Client: How does the starting design sit? The target is the epsilon subunit of the CO dehydrogenase/acetyl-CoA synthase complex from candidate division MSBL1, and the design is an 84-residue minibinder.

Target: MPDPYMYGETSGRKSATQLRAKALGNMLSRAENVLFILASEVGRYPEDTLKKIIEKTGATVYKTESAGSNDLDIEADERLALMEIVDRLCDGMGEEYDYIILAGVPYHIETRVLSSLRSYGVDTVVTLNWRHQQYADFSFKNTPDKEKWEKELKVILDNL

Starting binder: GNILEAEVLGERFDIEVEGVSEDKIREVAALVRYVALFDREAMEKAKSLLIEMQDADPQMRIVIFEEVRRTLLDAAREYERENN

Backbone model:
Amino acid sequence: MPDPYMYGETSGRKSATQLRAKALGNMLSRAENVLFILASEVGRYPEDTLKKIIEKTGATVYKTESAGSNDLDIEADERLALMEIVDRLCDGMGEEYDYIILAGVPYHIETRVLSSLRSYGVDTVVTLNWRHQQYADFSFKNTPDKEKWEKELKVILDNL
Amino acid sequence: GNILEAEVLGERFDIEVEGVSEDKIREVAALVRYVALFDREAMEKAKSLLIEMQDADPQMRIVIFEEVRRTLLDAAREYERENN
């Protein structure tokens, strides 16, 4: 079990690999098994673009049980509490997927989720977050402009 | 930058992969040596990907590196499940 104090330490931690949207699109287009986890803040994402990305990747979709994740017209294969999803990933489910994509996890919760996944050796995690996440395996640079962030998501779609 | 050094099916590769941690590079190098003992199909795929990686731009090198890593990790995990 991960020690909570490990998440507070800064020495020895690896930074996420920063990928541009084009590279991420190419990465997902080469993948066979992708998991999307749609959480409480996912309604803030451009719905049509996100739906098309999910459809083109053929991804398995998990939604959290939070009210916010229900705002999108995207069918889920499973609906679970976020920490149940994390527990399953850590207990072997993470090995079933080439990449695991987090979308709409509140930033501070996401940081703890990413830390936990990394500690358990789940090392194929991508965050679709406009704010950089150091504990992700793949993350974007900070993109403070909403219009630019939405364009980055369209670039992912265009390279699937 | 970080350099992936590996010998795969008799061919030597020395490929710079900027943005990939040294730990991941060492892991792949170790996986090449390990998987070579039992899974020729995975090694053929890894070799093909490494050839592609040599000609790729820096961002695509990361993408292909991760596919090499996944290919070898999957082979190693399959072997260990079947033999334990």
């Amino acid at each position: 079990m991960p020690d909570p104090y490990m998440y507070g330490e800064t020495s020895g931690r690896k930074s996420a690999t920063q990928l541009r949207a084009k590279a991420l699109g190419n990465m997902l287009s080469r993948a066979e098994n992708v998991l999307f986890i749609l959480a409480s803040e996912v309604g803030r994402y451009p719905e049509d673009t996100l739906k098309k990305i999910i459809e083109k990747t053929g991804a398995t979709v998990y939604k959290t049980e939070s009210a916010g994740s229900n705002d999108l017209d995207i069918e889920a294969d499973e609906r679970l509490a976020l920490m149940e999803i994390v527990d399953r990933l850590c207990d072997g489910m993470g090995e079933e997927y080439d990449y695991i994509i987090l979308a709409g996890v509140p930033y501070h919760i996401e940081t703890r989720v990413l830390s936990s996944l990394r500690s358990y050796g789940v090392d194929t995690v991508v965050t679709l977050n406009w704010r950089h996440q150091q504990y992700a395996d793949f993350s974007f640079k900070n993109t403070p402009d909403k219009e630019k962030w939405e364009k980055e998501l369209k670039v992912i779609l265009d390279n699937l | 930058g970080n350099i992936l050094e590996a010998e795969v099916l008799g061919e030597r590769f020395d490929i710079e992969v900027e943005g990939v941690s040294e730990d991941k590079i060492r892991e792949v190098a170790a996986l090449v040596r390990y998987v070579a003992l039992f899974d020729r199909e995975a090694m053929e795929k890894a070799k093909s990907l490494l050839i592609e990686m040599q000609d790729a731009d820096p961002q695509m090198r990361i993408v292909i590196f991760e596919e090499v890593r996944r290919t070898l990790l999957d082979a190693a995990r399959e072997y260990e499940r079947e033999n334990n």

Consultant: All structures and binding outcomes here are computed, not measured. The binder mainly uses helix 3. Its Q59, M60, I62 and V63 lie against the target's T17 to M27 stretch, while its E67, R69, R70 and R77 pair with target R30, D123, D98 and E95, respectively.

Client: Binder E52, in helix 2, forms a salt bridge with target R30. Is binding diminished in the E52->T variant?

Consultant: Yes, predicted binding is diminished. T52 makes no lasting contact and the pose shifts: binder V63 meets R30, but the bridges from binder D23 to target K14 and from R77 to E95 disappear. Threonine is probably too short, and lacks the charge, to hold R30.

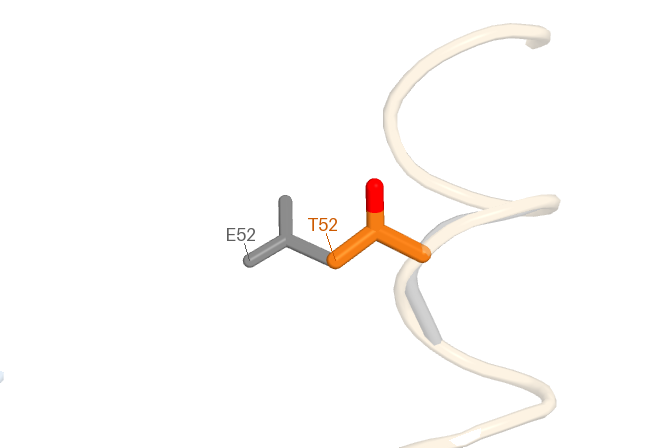
E52->T, with the old binder overlaid on the new pose and no target residue near enough to draw; close-ups show old side chains gray, new ones orange and target residues blue. Only one of the repeated predictions is pictured each time, with dashes for its possible hydrogen bonds; the description keeps to bonds found in a majority of the models.

Client: Binder R70 rests against target D98 and pairs with its charge. Can R70->E be regarded as beneficial?

Consultant: No, it is predicted to be very detrimental, leaving no reliable pose. An acid facing D98 presumably turns attraction into repulsion.

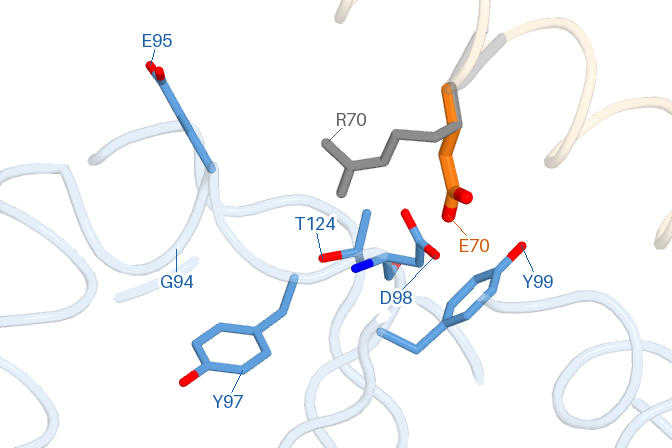
R70->E overlaid on the earlier pose, with target E95, D98 and Y99.

Client: Binder Q59 hydrogen-bonds to the backbone of target Q18 and R20 and lies against L19, R20 and A23; R69 bridges to D123. Would you expect Q59->I + R69->E to destabilise the complex?

Consultant: Yes, it is likely much destabilised, with no trustworthy placement. Isoleucine cannot make those side-chain hydrogen bonds and glutamate could repel D123, so either may be responsible.

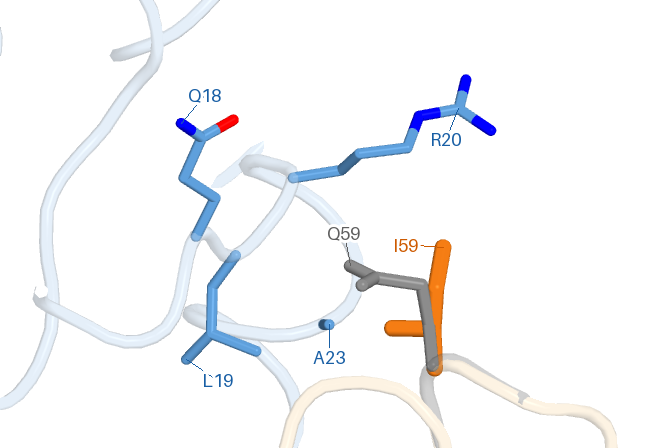
Q59->I overlaid on the earlier pose, with target Q18, L19, R20 and A23.

Client: Binder K24, in helix 1, only grazes target D123, D137 and F138. Is the K24->D variant a weaker or stronger partner?

Consultant: Weaker, the predictions suggest. D24 bridges to target K14, but the pose shifts and the D23–K14 and R77–E95 bridges go. An acid may sit poorly near the target's aspartates.

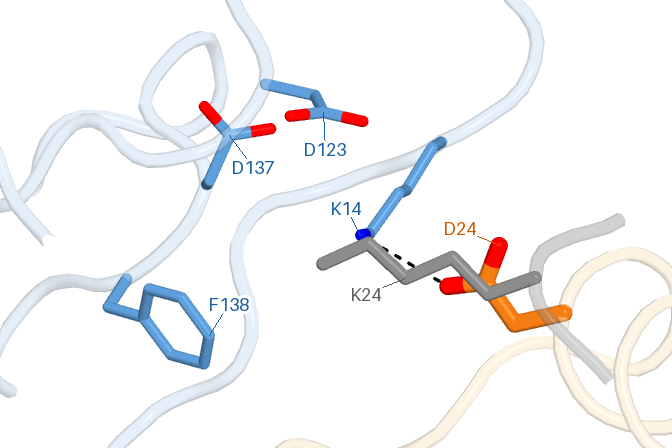
K24->D with target K14, D123, D137 and F138.

Client: E52->L + Q59->E alters the binder's partner for R30 and its link to the Q18 and R20 backbone. Is binding diminished?

Consultant: Yes, greatly, in the prediction, and no dependable pose emerges. Leucine cannot pair with R30, and glutamate lacks glutamine's hydrogen-bond donor. Their effects cannot be separated here.

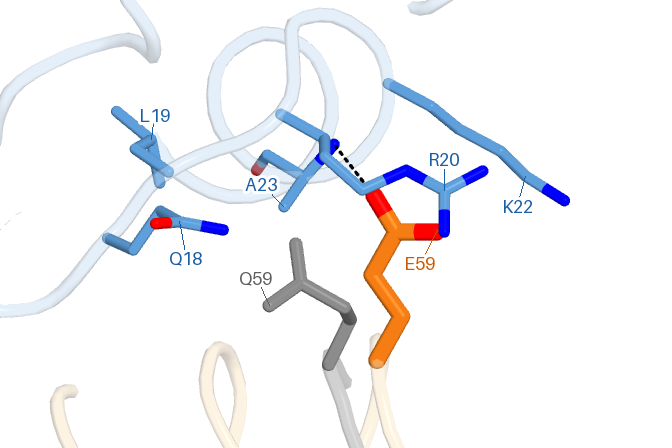
Q59->E with target Q18, L19, R20, K22 and A23.

Client: Binder R33 in helix 1 and R61 in helix 3 have no consistent target contact. Is R33->Q + R61->K beneficial?

Consultant: Yes, it is predicted to be beneficial, and this variant becomes the current lead. Neither new residue engages the target, and the D23–K14 bridge is lost, so the contacts explain neither the gain nor which substitution supplies it.

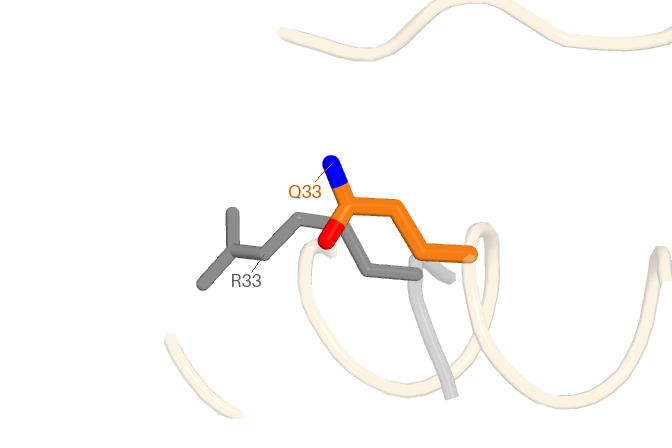
R33->Q, with no target residue near enough to draw.

Client: Binder E52 pairs with target R30, and R77 both touches and bridges to E95. Would E52->R + R77->T destabilise the current lead's complex?

Consultant: Yes, it is likely destabilised severely. Neither replacement holds a target contact, although V63 meets R30. Losing both charge pairs is a plausible cause, and R52 may also repel R30.

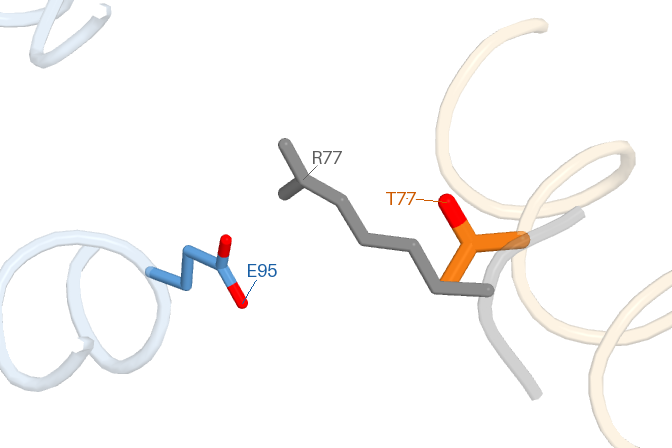
R77->T with target E95.

Client: Binder G19, in a loop, makes a backbone hydrogen bond to target T17, and I64 in helix 3 brushes R30. Is G19->H + I64->D a weaker or stronger partner?

Consultant: Far weaker, it appears from the modelling, with no credible pose. Histidine might distort a loop that relies on glycine's flexibility, or aspartate might unsettle helix 3.

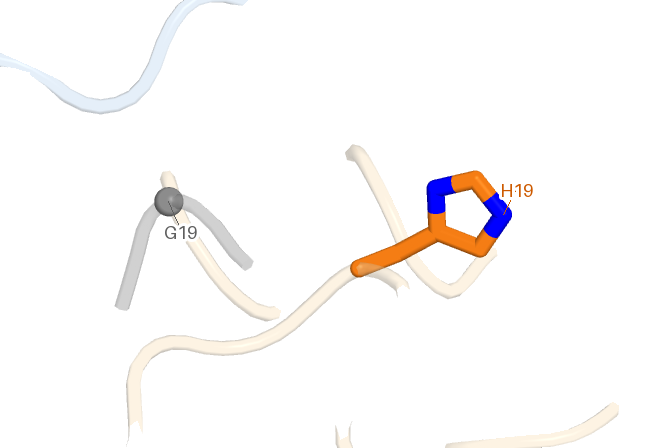
G19->H overlaid on the earlier pose, with no target residue near enough to draw.

Client: In the current lead, binder R70 engages D98 and also hydrogen-bonds to target Y99 and the R30 backbone, while R77 pairs with E95. Is binding diminished by R70->F + R77->N?

Consultant: Yes, predicted binding falls sharply and the placement becomes uncertain. Both positive charges facing this acidic patch are gone, and phenylalanine cannot replace arginine's hydrogen bonds, though neither substitution can be blamed alone.

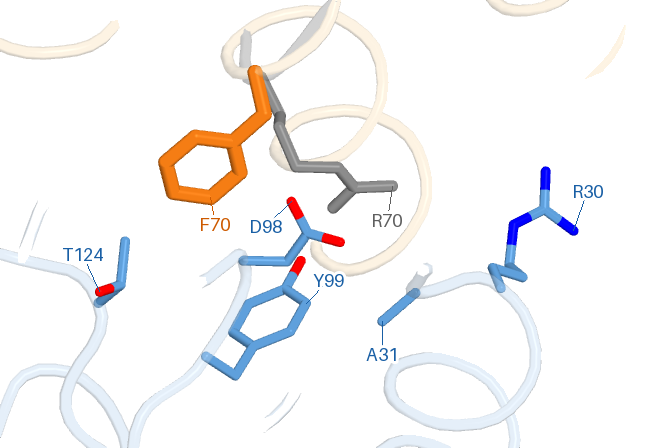
R70->F overlaid on the earlier pose, with target R30, D98 and Y99.

Client: Binder E5, in strand 1, has no regular contact with the target. Is E5->S beneficial?

Consultant: No, it is predicted to be inconsequential. S5 makes no regular contact either, which probably explains the tolerance. The current lead keeps E5.

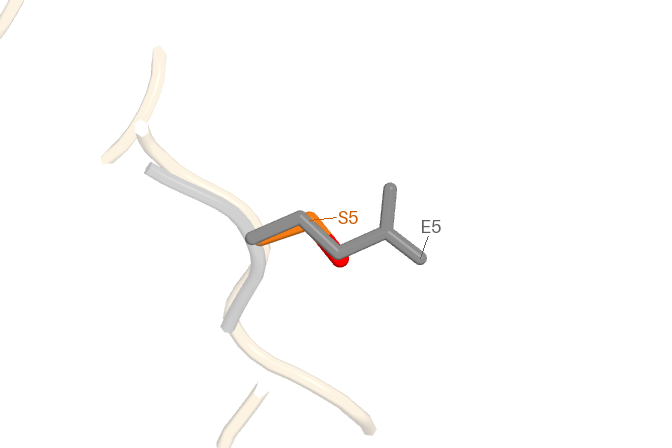
E5->S, with no target residue near enough to draw.

Client: Binder M60 lies against target N26. Would you expect M60->L to destabilise the complex?

Consultant: Yes, it is likely much destabilised. L60 loses steady contact with N26, and binder E67 no longer nestles against R30. Leucine is also hydrophobic, but its shorter, branched shape may not reach as methionine does.

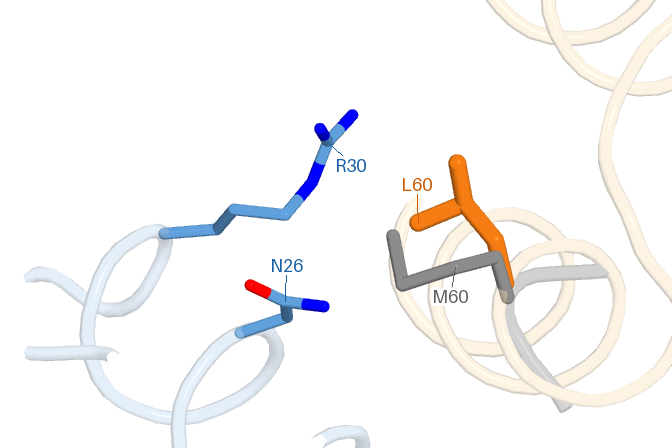
M60->L with target N26 and R30.

Client: E52->P + I64->V changes the binder residue bridging to R30 and the one brushing it. Weaker or stronger?

Consultant: Weaker, by prediction. P52 loses the bridge, V64 still only brushes R30, and V63 moves against it. That fits the cost of losing E52 seen earlier, although proline could also strain helix 2 and V64 may contribute.

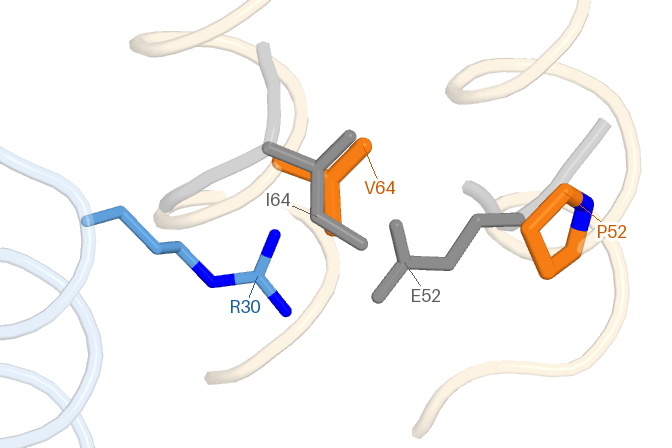
E52->P + I64->V with target R30.

Client: Back at the binder's M60, which contacts N26, is binding diminished by M60->S?

Consultant: Yes, it is predicted to be greatly diminished. S60 scarcely reaches N26. Together with leucine, this suggests the position needs methionine's length and flexibility.

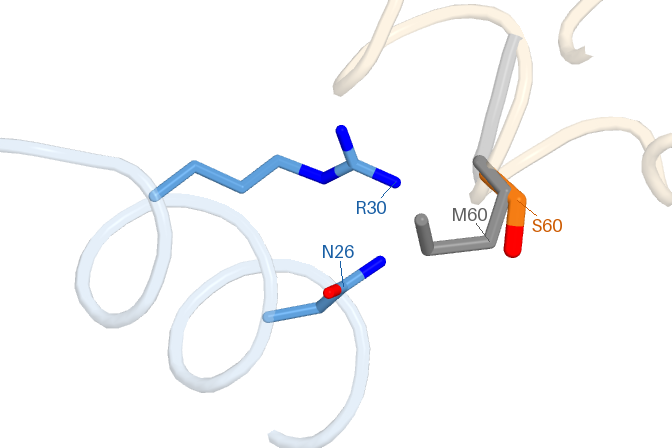
M60->S with target N26 and R30.

Client: Binder E67 lies along target R30 and forms a salt bridge with it. Is E67->N beneficial?

Consultant: No, it is predicted to be highly detrimental, with no convincing pose. Shorter, neutral asparagine probably cannot hold R30, and E52 evidently does not compensate.

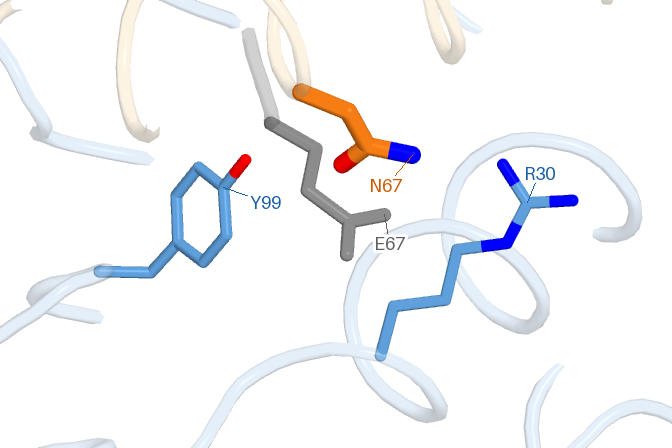
E67->N with target R30 and Y99.

Client: Binder L73, in helix 3, makes no sustained target contact. Would L73->K destabilise the complex?

Consultant: No, the complex is likely stabilised, and this variant becomes the current lead. K73 forms a salt bridge with target D123, which binder R69 already engages, one helical turn away. Lysine's reach and charge seem to put an idle position to use.

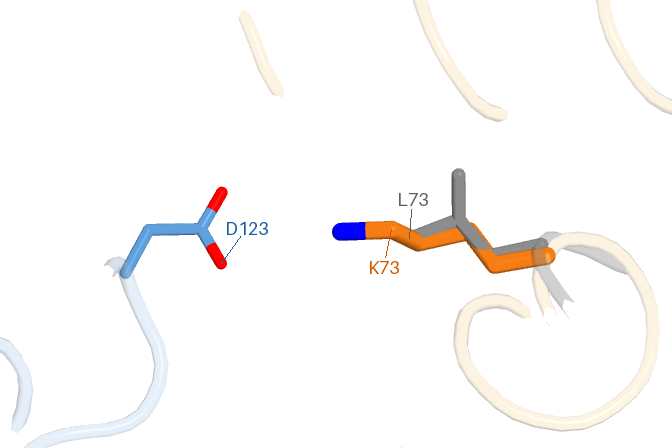
L73->K with target D123.

Client: Binder A56, in a loop, has no stable contact, while E66 in helix 3 rests on target F138. Is A56->K + E66->F a weaker or stronger partner?

Consultant: Apparently neither, according to the predictions. K56 stays unengaged and F66 still rests on F138. Hydrogen bonds from binder G19 to T17 and from K24 to the D123 backbone vanish, but so does binder E27's unfavorable approach to D123. These effects may cancel, and the current lead stands.

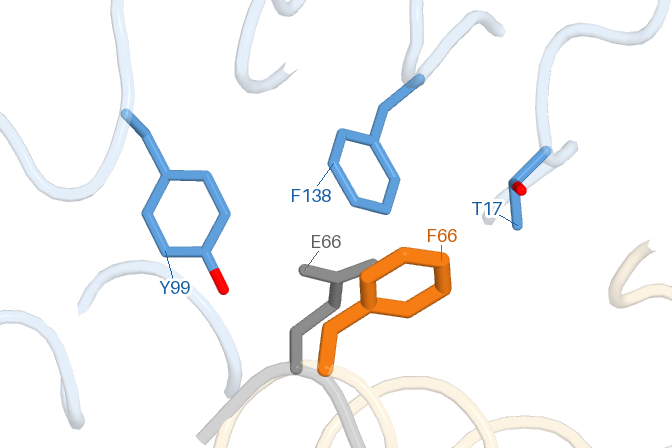
E66->F with target T17, Y99 and F138.

Client: Which design is best overall?

Consultant: The one carrying R33->Q + R61->K + L73->K. It is predicted to bind far better than the start, with a confidently modelled interface.

Final binder: GNILEAEVLGERFDIEVEGVSEDKIREVAALVQYVALFDREAMEKAKSLLIEMQDADPQMKIVIFEEVRRTLKDAAREYERENN

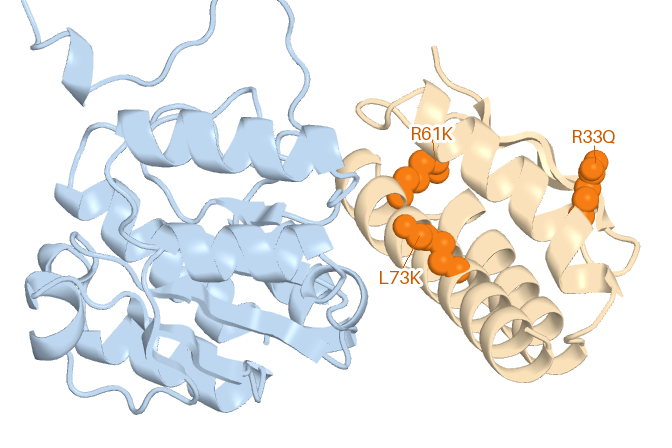
The final complex, with the target pale blue, the binder pale orange and side chains that differ from the start as orange spheres.

Client: What does this target want from a binder?

Consultant: The predictions favor a helix that matches the target's charges. Target R30 wants glutamates at binder positions 52 and 67. Target D98 wants arginine at 70, and D123 suits a lysine at 73 alongside R69. Methionine at 60 is favored against N26, with I62 and V63 providing hydrophobic contact nearby, though those two are untested. Keeping Q59 for the target's backbone, G19 for T17, R69 for D123 and R77 for E95 looks prudent, but the evidence comes only from paired substitutions.

The predictions argue against acids at binder positions 24 and 70, against neutralising 52 or 67, and against shortening 60. Position 5 accepts serine, and 56 and 66 accept lysine and phenylalanine together, without gain. Q33 and K61 are favored as a pair, for reasons the contacts do not reveal.